# Editing a minibinder against an Enterocloster bolteae amino acid ABC transporter ATP-binding protein

Target sequence: MAGEVLSVIRALAGEGLTMLIVTHEMKFVWDVSSRIFYMDQGELYEDGPPEQIFGHPKKERTRAFVKGLEVFEQEITSRRFDYIEINTAIEEFGRRQILSQRHINNIELIFEELCVQTLLGRMGDEIRLGFAVEVSEADESCLVTVTYGGNAFNPFMDCADSLSMVLLSRMVRQYSHRFQNGNNQMNLYL

Starting binder, 90 residues: MSLKEKLAKLSELLSELYGSSSEVPNFNPSGSSEEELLEKIKEKVSEFSEDLSDINWEQVFKAMSEDDGEDVVIINKGVKKPFVFKFDIR

Computed backbone of the complex, before any changes:
Amino acid sequence: MAGEVLSVIRALAGEGLTMLIVTHEMKFVWDVSSRIFYMDQGELYEDGPPEQIFGHPKKERTRAFVKGLEVFEQEITSRRFDYIEINTAIEEFGRRQILSQRHINNIELIFEELCVQTLLGRMGDEIRLGFAVEVSEADESCLVTVTYGGNAFNPFMDCADSLSMVLLSRMVRQYSHRFQNGNNQMNLYL
Amino acid sequence: MSLKEKLAKLSELLSELYGSSSEVPNFNPSGSSEEELLEKIKEKVSEFSEDLSDINWEQVFKAMSEDDGEDVVIINKGVKKPFVFKFDIR
Repeated sequence: MAGEVLSVIRALAGEGLTMLIVTHEMKFVWDVSSRIFYMDQGELYEDGPPEQIFGHPKKERTRAFVKGLEVFEQEITSRRFDYIEINTAIEEFGRRQILSQRHINNIELIFEELCVQTLLGRMGDEIRLGFAVEVSEADESCLVTVTYGGNAFNPFMDCADSLSMVLLSRMVRQYSHRFQNGNNQMNLYL
Repeated sequence: MSLKEKLAKLSELLSELYGSSSEVPNFNPSGSSEEELLEKIKEKVSEFSEDLSDINWEQVFKAMSEDDGEDVVIINKGVKKPFVFKFDIR
């Protein structure tokens, strides 16, 4: 549904007619406009192209807003999640944060191989899987955090020979696992 | 697909995604003064949602009128759903 809306919006943008979109949802911002008005309490605060607003904002409140976007989070509570929508959201996040195509591909691979192929298949009827990506401003490194329920389970140790985990172990710079209060947390550093 | 058909499709999709109130207005400024166009926009905005009434539309319209034909996205934390306006300025 949201993908269809974006497709029609892109087609309308190609018509060369002026369109004004008022939103707080970043999926409607990326790829559509050549100009962004960032509003603060109803007043026009910063006006500029996407590369200014997201890449090098001129004003402090714009910069604070953009810093709040440096985290991607997705929760999965059902096996019937929309895989394509999640990957599209990862790609949009990566472009917004000006990540290399390699980083974007690696984040998508972590989601596919760790979350979908390794963890979801081992869960019972209660699906509880968290996936988060944080981008470091200092060196453009990424931290991927995967949280999941059940018993203590470290796939890098317990499934080390699987194709999925071999791929991931070669790809990440380092990883760590913690089990606390009934929750697993896997950190993967790109 | 014609412009009218695209606007109708967008309105339909937004209605399905967010519920009601998903018309996509098309403003034709031809023959209107700047002040008349601004008043038409304010009137239409108030029909859609009070969420949009806090926006300083004079600032927005003035900034838009200084450049030709650009699509603009307004990032506003106060709105609950996207609102799309089409301007047939050219």

The site centres on target strands T18–T23 and R35–M39. Binder strand 1 (around 71–75) pairs with both, and strand 2 (83–87) runs along the other edge of the first. Binder helix 1 lies against the target's N-terminal helix, while helix 4 covers target L20, F37 and L44.

All structures and binding outcomes here are computed, not measured.

## Step 1: I89S

Binder I89, in the C-terminal tail, rests against target T18. Introduced into the binder, I89S improves the predicted affinity and becomes the running best. The serine only grazes target L17, and binder K6 stops packing against target E15, so the contacts do not explain the gain.

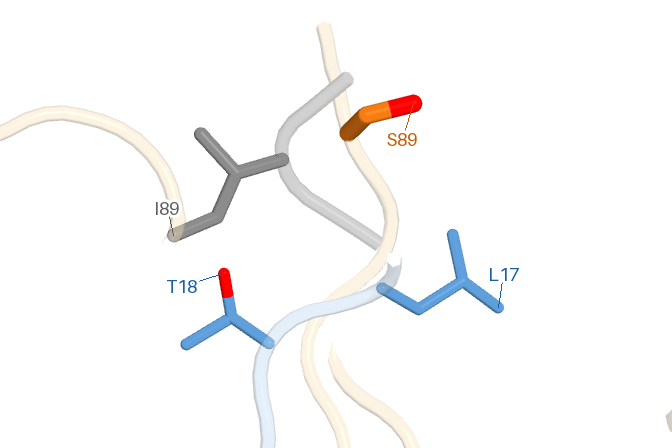
I89S beside target L17 and T18, with the old side chain gray, the new one orange and target residues blue. Only one of the repeated predictions is pictured each time, with dashes for its possible hydrogen bonds; the description keeps to bonds found in a majority of the models.

## Step 2: Q59F

Binder Q59, in helix 4, hydrogen-bonds to target E43 and the L44 backbone, and also packs against L44. According to the structural model, Q59F sharply decreases binding, and it is dropped. The variant cannot be placed reliably. Phenylalanine cannot make glutamine's hydrogen bonds, which may be the cause.

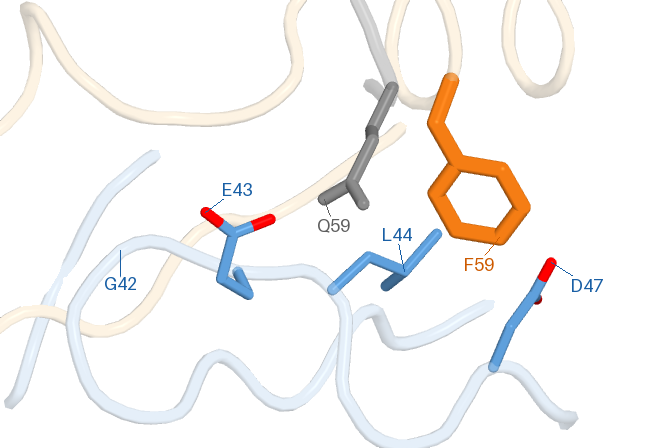
Q59F laid onto the earlier pose, with target G42, E43, L44 and D47.

## Step 3: E16K and V84P

Binder E16, in helix 1, touches target M1, and binder V84, in strand 2, touches target I21. According to the prediction, the E16K/V84P variant binds far worse than the running best. No dependable pose emerges. Proline lacks a backbone NH and could distort the strand, although the charge reversal may also contribute.

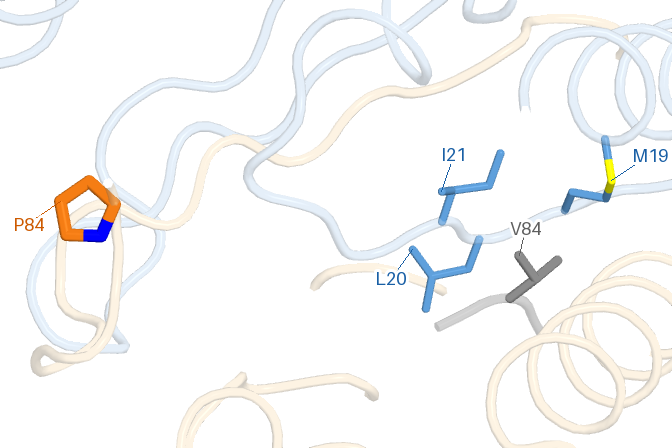
V84P laid onto the earlier pose, with target M19, L20 and I21.

## Step 4: L13F and F87L

Binder L13, in helix 1, meets target E4 and V5, while F87, in strand 2, covers target T18 and L20. With L13F and F87L, predicted binding falls far below the running best. F13 contacts target M1 and V5, and L87 keeps only its backbone bond to target T18. Helix 1 also loses packing elsewhere, so the larger ring may displace it while the smaller leucine leaves a gap.

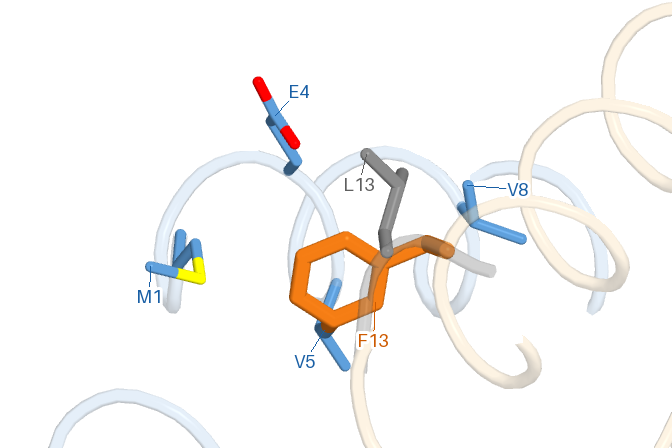
L13F with target M1, E4, V5 and V8.

## Step 5: L52A and K86L

Binder L52, in helix 3, touches target V22. Binder K86, in strand 2, lies against target L17 and M19 and hydrogen-bonds to the L17 backbone. For L52A with K86L, predicted binding is lower, and neither is kept. A52 has no lasting contact, and L86 retains only target M19. Either the lost packing or the lost hydrogen bond could be responsible.

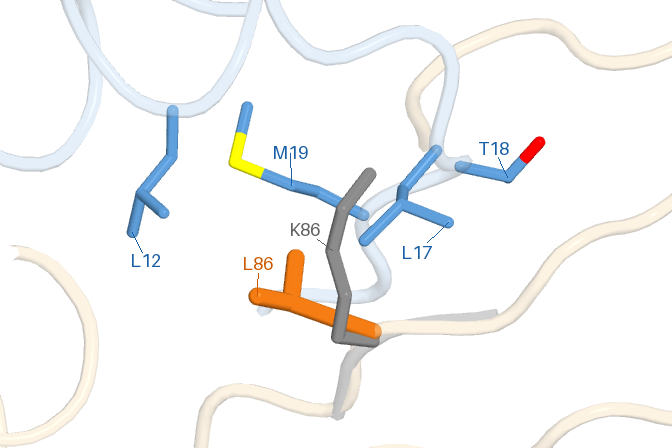
K86L with target L12, L17, T18 and M19.

## Step 6: D71V and I75L

At one end of binder strand 1, D71 contacts target M19. At the other, I75 sits among target M26, V29, I36, Y38 and F65. In our computational screen, D71V with I75L is predicted to strengthen binding, and both are carried forward.

V71 nestles against target I9, I21, V32 and S33, and its backbone pairs with target S34 and R35. L75 keeps isoleucine's contacts except target M26. Replacing a charge with a strand-favoring hydrophobic residue plausibly suits the largely nonpolar pocket around V71, though neither edit is tested alone.

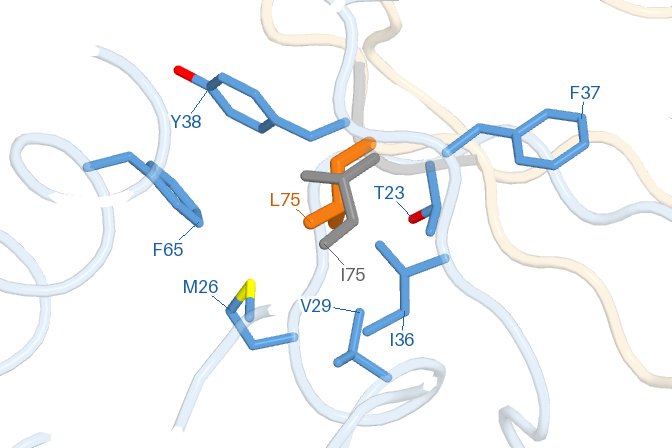
I75L with target M26, V29, I36, Y38 and F65.

## Step 7: Q59M and M64Q

Binder Q59 hydrogen-bonds to target E43 and L44, and M64, in the loop after helix 4, leans on target F37. Introduced together, Q59M and M64Q severely compromise the predicted affinity and are discarded. M59 keeps the packing without the hydrogen bonds, and Q64 only brushes target T18 and F37. As in step 2, position 59 may need a polar group, but reduced hydrophobic contact at 64 is another explanation.

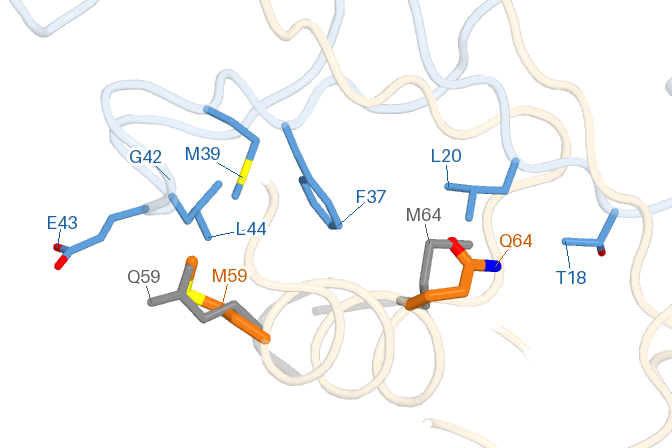
Q59M and M64Q with target T18, L20, F37, E43 and L44.

## Step 8: K6D and Y18E

In binder helix 1, K6 forms a salt bridge with target E15, and Y18 hydrogen-bonds to target E25 and K27. According to the structural model, K6D with Y18E decreases binding, so the running best stands. D6 still touches target L12 but sits near the like-charged E15, and binder E18 finds no steady partner. Acidic residues probably suit neither spot, since each faces a target glutamate.

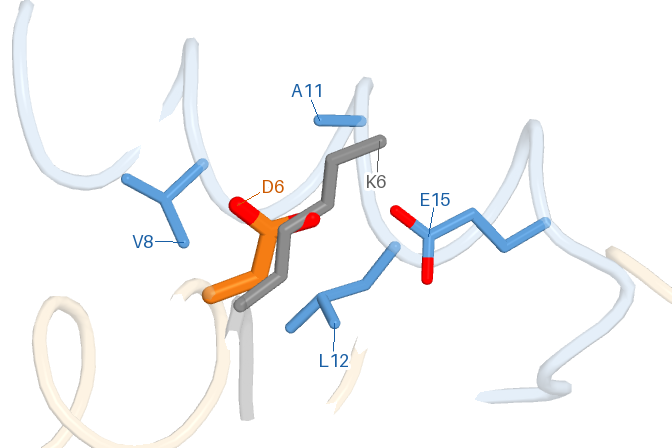
K6D with target V8, A11, L12 and E15.

## Step 9: L3M and L17K

Early in helix 1, binder L3 touches target L17. Near its far end, the binder's own L17 touches target M1 and A2. According to the prediction, the L3M/L17K variant binds better than the running best and replaces it. M3 reaches target E15 as well as L17, while K17 keeps only target A2. Methionine's longer reach may help, as may lysine's charge near the target's acidic residues, but the effects cannot be separated.

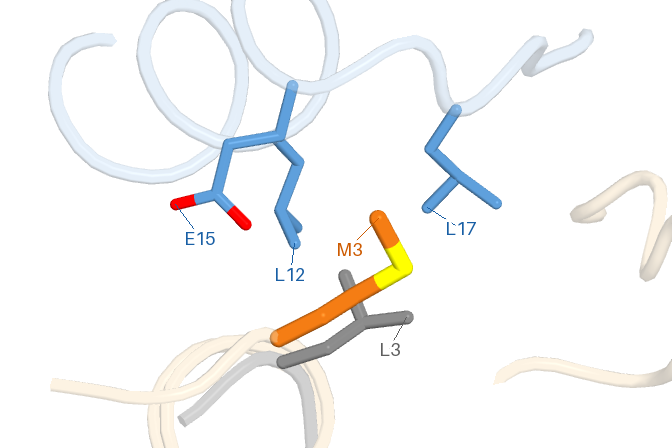
L3M with target L12, E15 and L17.

## Step 10: I74M and F85L

Binder I74, in strand 1, packs against target L20, V22 and F37, and F85, in strand 2, against target L20. With I74M and F85L, predicted binding ranks alongside the running best, which stays in place. Both residues keep their packing and backbone bonds, and M74 also reaches target M39. These positions appear to tolerate other sizeable hydrophobic side chains.

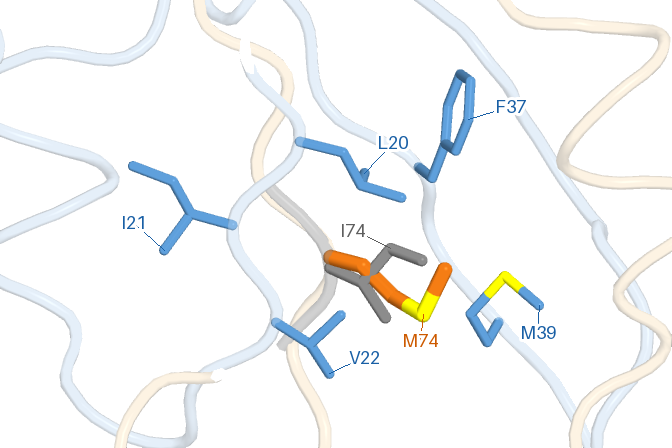
I74M with target L20, I21, V22, F37 and M39.

## Step 11: G69E and E70K

In the loop before strand 1, the backbone of binder G69 bonds to target G16 and T18. Binder E70 bonds to target T18 and M19 and forms a salt bridge with target R35. For G69E with E70K, computed binding is lower, and the pair is dropped. E69 takes over the salt bridge, but K70 keeps only target M19, and binder D67 and D68 lose their contacts. Moving the acid apparently fails to preserve the loop's fit.

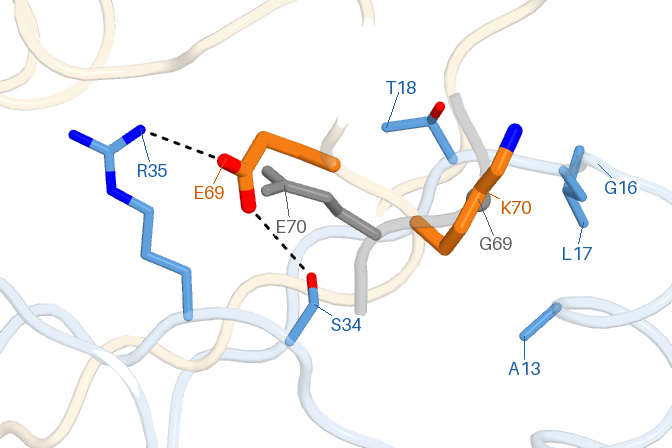
G69E and E70K with target G16, T18, S34 and R35.

## Step 12: V79I

Binder V79, in the loop between the strands, touches target V22 and T23, and its backbone bonds to target H24. In our computational screen, V79I is predicted to leave binding about the same, and it is not adopted. Isoleucine makes the same contacts, so its extra carbon seems to add little.

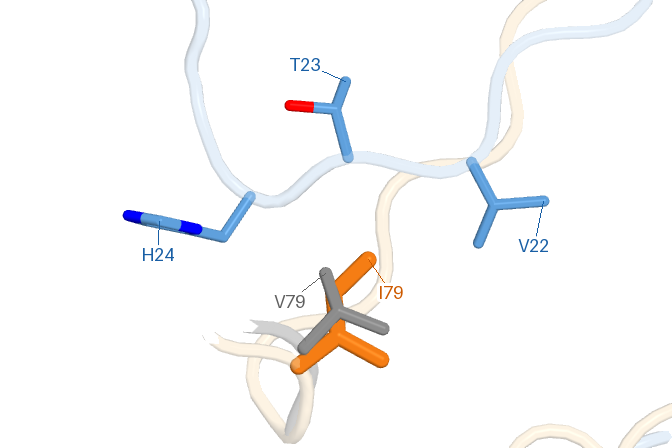
V79I with target V22, T23 and H24.

## Step 13: E70K and K86L

Binder E70 pairs its charge with target R35, and binder K86 rests on target L17. Introduced into the binder, E70K and K86L give a much poorer predicted affinity and are not kept. K70 loses the salt bridge and the bond to target T18, while L86 adds target M19. Binder D67 switches from target T18 to R35, which again suggests a rearranged loop, though K86L may share the cost.

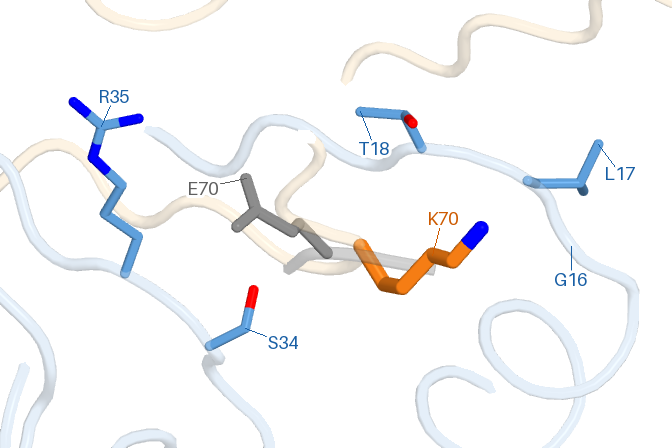
E70K with target G16, L17, T18, S34 and R35.

## Step 14: F83D

Binder F83, in strand 2, pairs with target V22 through the backbone. According to the structural model, F83D decreases binding, so phenylalanine stays. The backbone bond survives, leaving the loss unexplained by contacts. Aspartate's poor fit to β-strands is one possible reason.

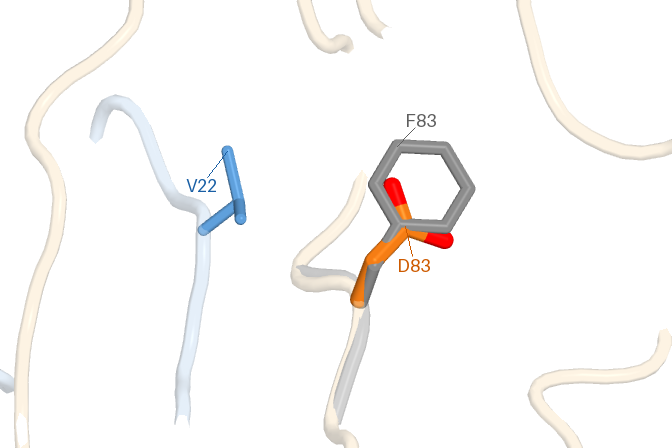
F83D with target V22.

## Step 15: E70K and V79I

Binder E70 engages target T18, M19 and R35, and binder V79 sits against target V22 and T23. According to the prediction, the E70K/V79I variant binds worse than the running best. I79 keeps valine's contacts. K70 reaches target A13 and S34 but loses T18 and R35, and the preceding loop lets go of target G16. Since V79I alone is neutral, E70K is the likely cause, perhaps because lysine is repelled by target R35.

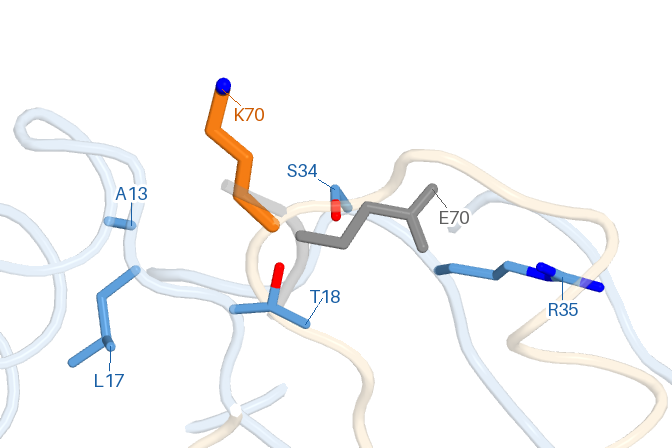
E70K with target A13, L17, T18, S34 and R35.

## Step 16: S65Y and V71A

Binder S65, in a loop, just skims target R35, while V71 fills the pocket formed by target I9, I21, V32 and S33. With S65Y and V71A, the binder is expected to rank far below the running best. Y65 makes no stable contact, and A71 keeps only a backbone bond to target S34. Emptying the pocket is a likely reason, consistent with step 6, although the tyrosine's effect is not isolated.

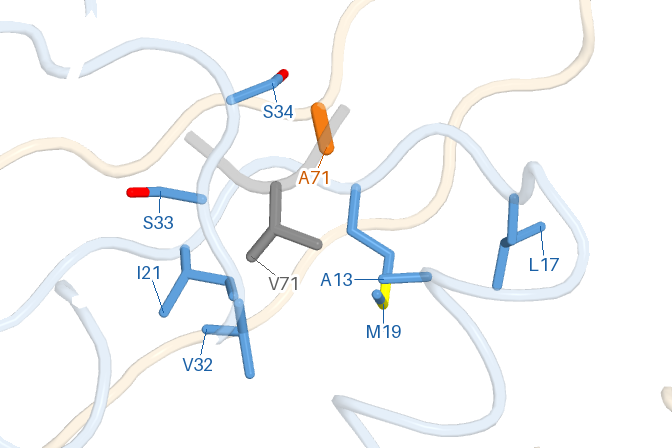
V71A with target M19, I21, V32, S33 and S34.

## The design with L3M, L17K, D71V, I75L and I89S

The overall best carries the edits from steps 1, 6 and 9. It is predicted to bind far better than the start, and its interface is modelled with confidence.

Final sequence: MSMKEKLAKLSELLSEKYGSSSEVPNFNPSGSSEEELLEKIKEKVSEFSEDLSDINWEQVFKAMSEDDGEVVVILNKGVKKPFVFKFDSR

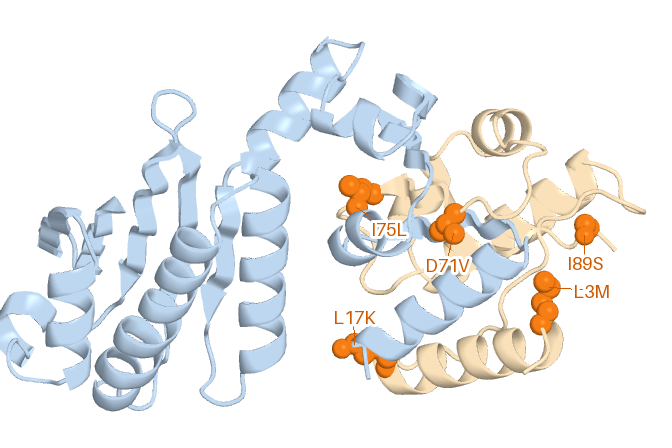
The final complex, with the target pale blue, the binder pale orange and side chains that differ from the start as orange spheres.

## What this target wants from a binder

The predictions favor binder strands that pair with the target's backbone and carry hydrophobic side chains: valine at 71 for the pocket by target I21 and V32, leucine at 75, and sizeable nonpolar residues at 74 and 85 over target L20. They prefer phenylalanine to aspartate at 83 and serine to isoleucine at 89, while 79 accepts valine or isoleucine.

Around this core, they favor binder E70 opposite target R35 and binder Q59 beside target E43 and L44. Evidence from paired edits also supports keeping binder M3, K6, L13, K17 and Y18 in helix 1.

The predictions argue most directly against lysine at 70, phenylalanine at 59 and aspartate at 83. Less certainly, they disfavor acids facing target E15 and E25, proline in strand 2, leucine at 86, and smaller or more polar side chains at binder positions 52, 64, 71 and 87.